Interviewer: This site mixes aromatic rings with charged side chains, so a binder has to cover greasy surface without stranding a charge. The target is a DUF1273 domain-containing protein from Clostridia: MVIAFLGHSDFIGWAEYESTMMHLLKAIIGEEAVDFYLGGYGNFDSFAYECCRKYKLNNKRCNLVFVTPYVTEEYQRTRLQYEKERYDCILYPEIEDKPLRFAITYRNRAMIDSADVVIAYIRKTYGGAYKTYRYAIGKNKTVINLADEEALQRFCI

The starting design is a 63-residue minibinder: EILMTLSEVRNKPAYLALYRRFGKDIGFDPDDDDNDEDVIEQVFDEFLVWLRPYLELQRRARQ

The two are predicted to dock like this:
């Protein structure tokens, strides 16, 4: 099972959403093996990472996957060297034929394309996270938006 | 994690130099007037999340 995450880079809801995320992960994953696809969304990504790391402490059949937009020599020496300490693997999607300045968009789409479930935090109807959210909806992906209390109520409880 | 605006980065020579270095590495020119605003936003967000690991690795290298 692949779970991808997308949300606003200015996310500040750690205390509010941590318990919800942990229950949601347990409900979605059950007893399955899971790969968590991360790396794309600033503060929301940091929140999702910590929740997935906590989930992994008690669930051995899961991997933390950093999905990188870049594999340049400089980026490997800096960001990827740091992230190798925090993740089980680094994944470069098949985007080498895209212009490097658009690599972020194509990395985000590749994460959605691989996902069985997308966990989102979307409150704004603009910006990069919202555009990726619309891409996921257009691909008929299972998307669970943490900002949608009705969806959480039906799914989690 | 590092919360700075693009304007703040442009007004701080040390951070502007890092932003330009990051952009050059990934084939993005931050001084190009023809840049798409969506691309500027995405690249700047990736710069901010790159910056903390970069500074941490630099700190370790001085030890």
């Amino acid at each position: 099972m692949v779970i991808a995450f997308l949300g606003h880079s200015d996310f500040i809801g750690w205390a509010e959403y941590e318990s919800t995320m942990m229950h949601l992960l347990k409900a979605i994953i059950g007893e399955e093996a899971v790969d968590f696809y991360l790396g794309g969304y600033g503060n929301f990504d940091s929140f999702a990472y910590e929740c997935c790391r906590k989930y992994k402490l008690n669930n051995k059949r899961c991997n933390l996957v950093f999905v990188t937009p870049y594999v340049t020599e400089e980026y490997q020496r800096t960001r990827l060297q740091y992230e190798k300490e925090r993740y089980d693997c680094i994944l470069y999607p098949e985007i080498e034929d895209k212009p490097l300045r658009f690599a972020i968009t194509y990395r985000n789409r590749a994460m959605i394309d691989s996902a069985d479930v997308v966990i989102a935090y979307i409150r704004k109807t603009y910006g990069g996270a919202y555009k990726t959210y619309r891409y996921a909806i257009g691909k008929n992906k299972t998307v669970i938006n943490l900002a949608d209390e009705e969806a959480l109520q039906r799914f989690c409880i | 994690e590092i919360l700075m605006t693009l304007s703040e980065v442009r007004n701080k020579p040390a951070y502007l130099a890092l932003y330009r270095r990051f952009g050059k590495d990934i084939g993005f020119d931050p001084d190009d007037d023809d840049n798409d605003e969506d691309v500027i936003e995405q690249v700047f967000d990736e710069f901010l999340v790159w910056l903390r690991p970069y500074l941490e690795l630099q700190r370790r290298a001085r030890q």

What are we judging?

Designer: Structures and outcomes alike are computed, not measured. Each design is compared with the template, the best so far, which meets the target mainly through its helices 2 and 3.

Interviewer: Do D38Y, Y54N and R60V, in helix 3, leave binding unchanged?

Designer: No, predicted binding drops sharply, and no reliable complex emerges. The mutations remove salt bridges to target K131 and E85, plus a ring resting on target T78. Any of those losses could matter.

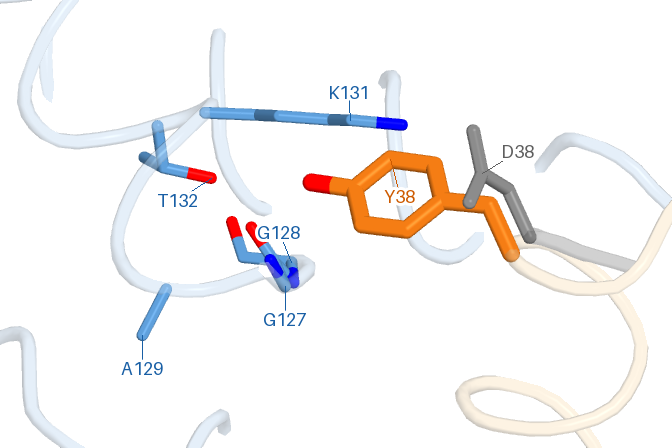
D38Y overlaid on the template's pose near target G127 and K131, with the old side chain gray, the new orange and target residues blue. Only one of the repeated predictions is pictured each time, with dashes for its possible hydrogen bonds; some don't hold up in repeat predictions, and the text doesn't count them.

Interviewer: Before I order I26V, P53I and L57R, do they hurt binding?

Designer: No, they're predicted to help, and this becomes the template. V26 keeps helix 2 against target Y70. In helix 3, proline touched only target Y82, whereas I53 also reaches T78 and R79, and probably suits a helix better. R57 trades packing on target T78 for a hydrogen bond to R77's backbone.

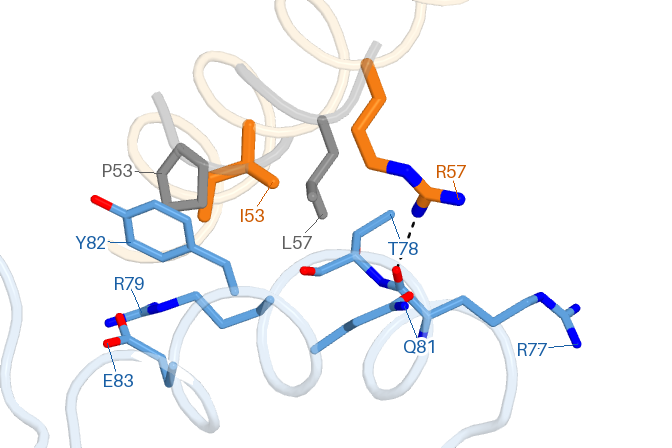
L57R and P53I beside target R77, T78, R79 and Y82.

Interviewer: Do Q42D, Y54F and R60E, in helix 3, make a weaker binder?

Designer: No, a stronger one in the prediction, so they carry forward. D42 keeps the contact with target I104 and adds a hydrogen bond to Y41, while binder D25 gains bonds to the target backbone. F54 only grazes the target, and position 60 has no lasting contact before or after.

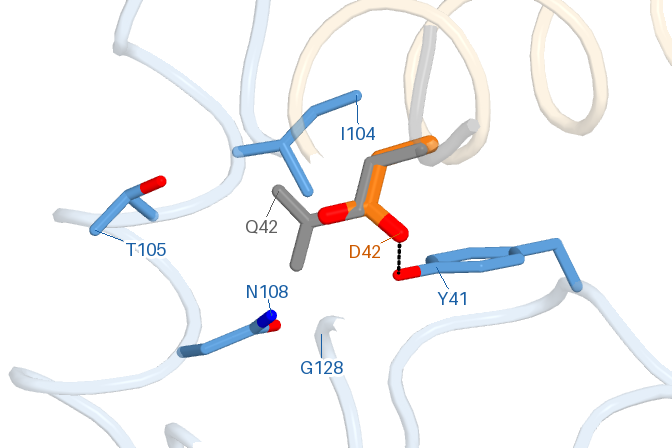
Q42D beside target Y41 and I104.

Interviewer: Is binding lower or higher after V39L, D42Q and E56D?

Designer: Lower, as modelled, so the template stays. L39 adds target R101 to its F102 contact, but Q42 loses the bond to target Y41, and binder D25's backbone bonds go too. Position 56 stays out of contact. I suspect the lost hydrogen bonds.

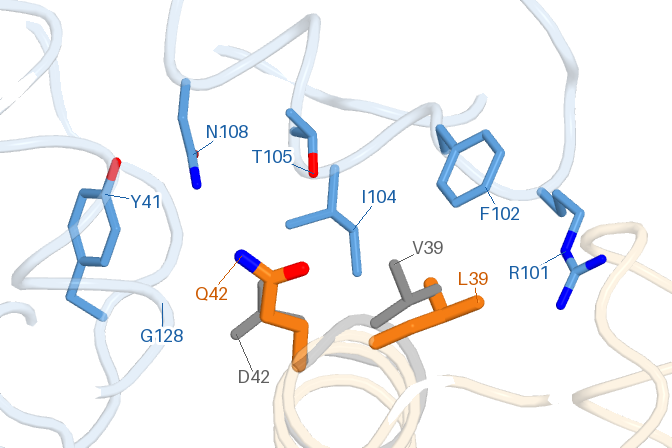
D42Q and V39L near target Y41, R101 and F102.

Interviewer: Do D25I, F28Y and I53M leave binding unchanged?

Designer: No, predicted binding falls steeply, with no trustworthy pose. D25, in helix 2, bonds to target T72 and the backbone of E74 and Y75, which isoleucine's side chain cannot do. I53's packing changes too, while loop residue F28 only brushed target R101.

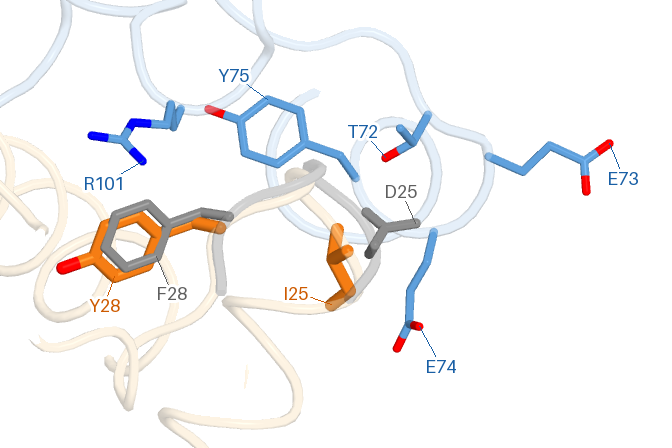
D25I and F28Y near target T72, E74, Y75 and R101.

Interviewer: Would ordering V26Y, V49E and R57Y cost me binding?

Designer: Yes, heavily, by prediction, and the placement becomes uncertain. Tyrosine may crowd target Y70 where valine fitted. E49 puts a charge where valine lay against target R79, and an opposite charge needn't replace good packing. R57 was only lightly engaged.

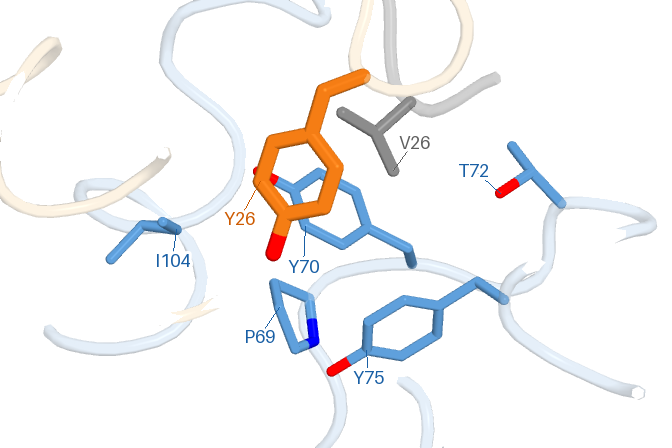
V26Y overlaid on the template's pose near target Y70 and T72.

Interviewer: Do F22I, D25G and V26I, in helix 2, weaken the binder?

Designer: Yes, it's predicted to be far weaker, without a dependable pose. F22's ring against target Y75 goes, as does D25's hydrogen-bonding carboxylate. I26 was present in the starting complex, so it's a less likely cause.

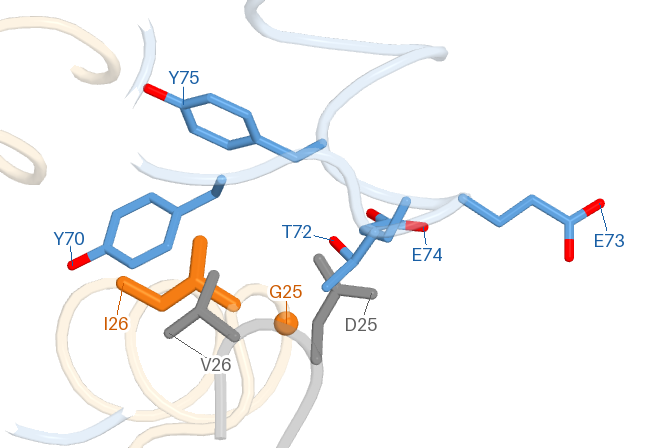
D25G and V26I near target Y70, T72, E74 and Y75.

Interviewer: Is binding lower or higher with D42N, E46R and V49I?

Designer: Much lower in the model, which finds no convincing complex. E46, midway along helix 3, forms salt bridges with target R79 and R107 and a hydrogen bond with Y75. Arginine there would face like charges, a likelier problem than the milder mutations at 42 and 49.

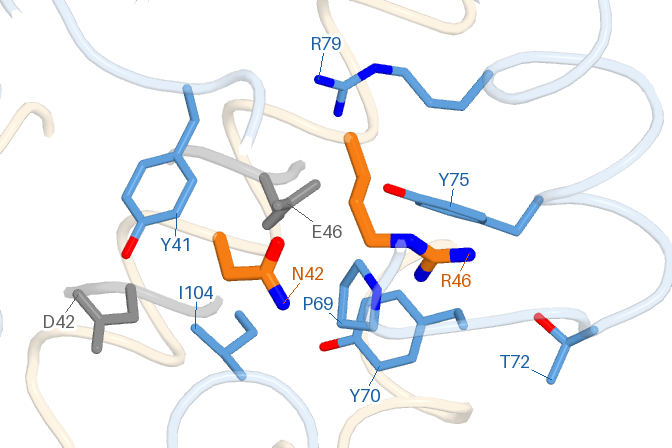
E46R and D42N overlaid on the template's pose near target Y41, Y75 and R79.

Interviewer: Is binding unchanged by F22A, D42Q and D45R?

Designer: No, the computed drop is large, and the pose is unresolved. Alanine cannot cover target Y75 as F22 did. Both aspartates lay against target Y41, and replacing them removes negative charge near a basic patch.

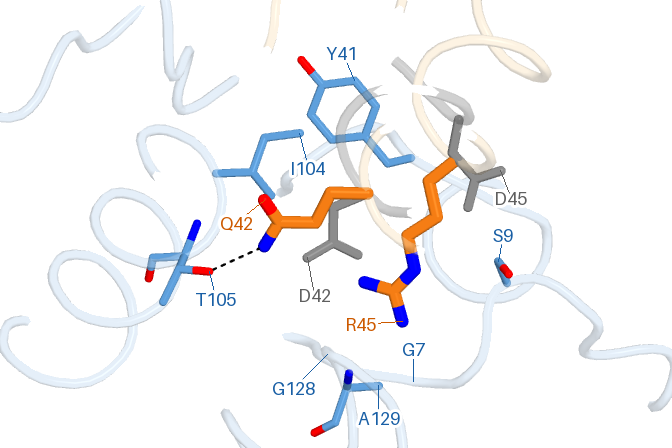
D42Q and D45R near target S9, Y41 and I104.

Interviewer: Before E46W, V49D and I53A go on my order sheet, do they hurt?

Designer: Yes, predicted binding suffers badly, with no credible pose. All three positions touched target R79. Tryptophan cannot form E46's salt bridges, and aspartate and alanine offer less nonpolar surface than the residues they replace.

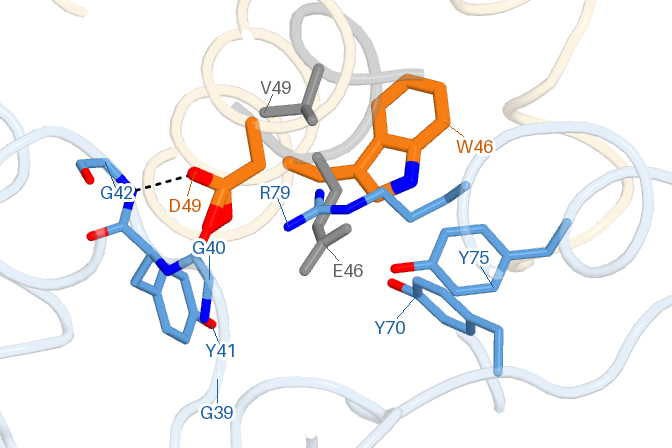
E46W and V49D near target Y41, Y75 and R79.

Interviewer: Do R21E, V49M and R52I make it a weaker binder?

Designer: Yes, far weaker as modelled, though a complex still forms. E21, in helix 2, loses arginine's salt bridge to target E74, plausibly through repulsion. M49 adds target Y41 to its R79 contact, and I52 drops a faint touch on Y82. Binder D25's backbone bonds and D42's bond to target Y41 also disappear.

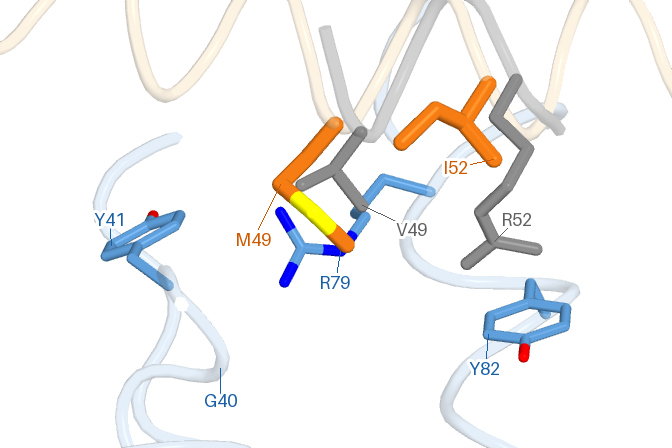
V49M and R52I near target Y41, R79 and Y82.

Interviewer: Is binding lower or higher after D36E, D38N and E46F?

Designer: Far lower, by prediction, with no reliable placement. N38 gives up the charge paired with target K131, and F46 the charge paired with R79 and R107. Loop residue D36 only skimmed K131.

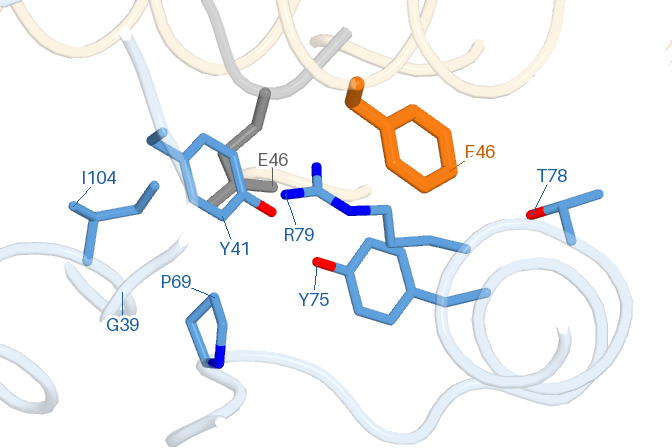
E46F near target Y41, Y75, R79 and I104.

Interviewer: Do P30V, V39L and I40A leave binding unchanged?

Designer: No, predicted binding goes up, and this is the new template. L39 sits on target F102 as valine did, and binder F28 now settles against target R101. Neither loop position 30 nor helix position 40 holds the target, so the contacts explain little. L39 also appeared in a weaker design, so I can't credit it alone.

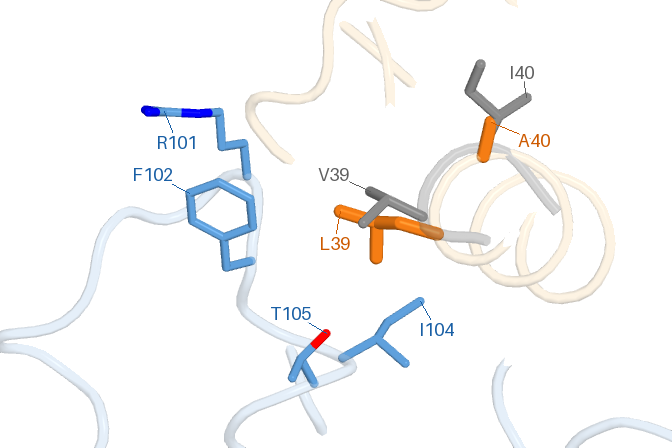
V39L and I40A near target R101 and F102.

Interviewer: If I order D25K, G27A and D36P, does binding suffer?

Designer: Yes, severely in the prediction, and no firm pose remains. Lysine might seem suited to nearby target E74, but it cannot accept hydrogen bonds as D25 does. In the loop, P36 removes the salt bridge D36 now makes with target K131, and A27 may restrict the backbone near L100 and R101.

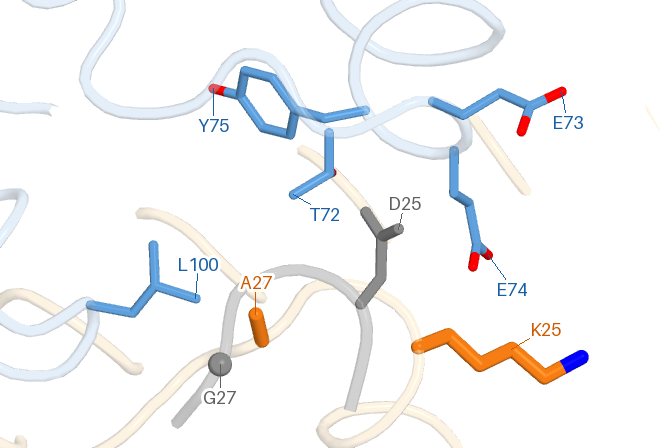
D25K and G27A near target T72, E74, Y75 and L100.

Interviewer: Do L39V, R52G and R62A weaken binding?

Designer: Yes, the expected loss is large, with no trustworthy complex. Valine served against target F102 in earlier templates, R52 only grazed target Y82, and R62 had no lasting contact. The contacts don't explain this, though glycine may destabilize helix 3.

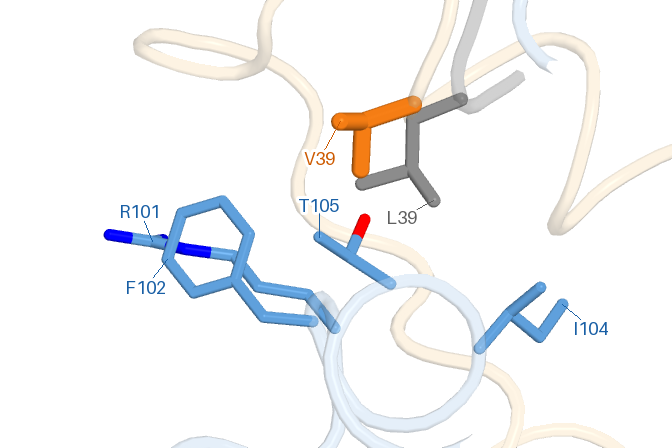
L39V near target R101, F102 and I104.

Interviewer: Is binding lower or higher with L39V, D45N and R52G?

Designer: Much lower, as computed, although this design has a pose. V39 still meets target F102, but N45 loses the template's hydrogen bond to target S9. Binder R21 and F22 let go of target E74 and Y75. Glycine 52 is again a suspect, but is never tested alone.

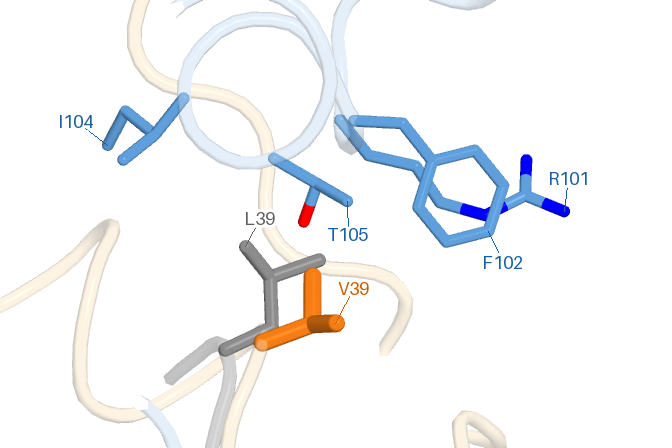
L39V beside target F102 and I104.

Interviewer: Which design comes out best, and what does this target want?

Designer: The best carries I26V, P30V, V39L, I40A, Q42D, P53I, Y54F, L57R and R60E. Its modelled interface is confident, and its predicted binding is far better than the start's: EILMTLSEVRNKPAYLALYRRFGKDVGFDVDDDDNDEDLAEDVFDEFLVWLRIFLERQREARQ

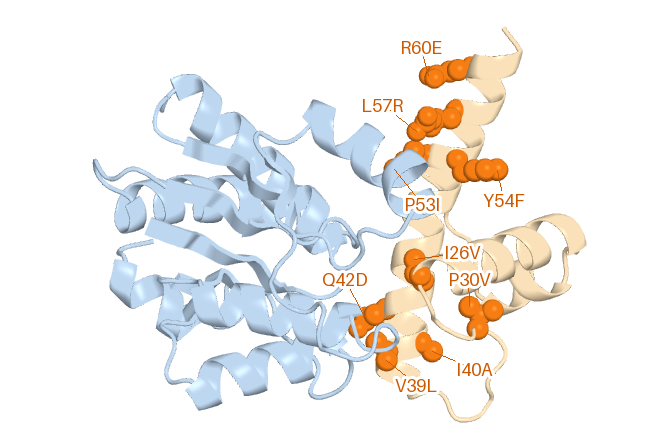
The final complex, with the target pale blue, the binder pale orange and side chains that differ from the start as orange spheres.

Designer: The predictions favor an acidic face on helix 3: E46 for target R79 and R107, D38 and nearby D36 for K131, and D42 and D45 for hydrogen bonds to Y41 and S9. On helix 2, they favor D25 for target T72 and the neighboring backbone, and a positive R21 for E74.

Around those, they favor nonpolar packing: binder F22 on target Y75, V26 on Y70, L39 on F102, V49 on Y41 and R79, W50 on T78, and I53 on T78, R79 and Y82.

They disfavor designs that remove or reverse those charges, shrink F22, crowd position 26, make position 49 acidic or put glycine at 52. Because the mutations come in groups, each preference remains an inference.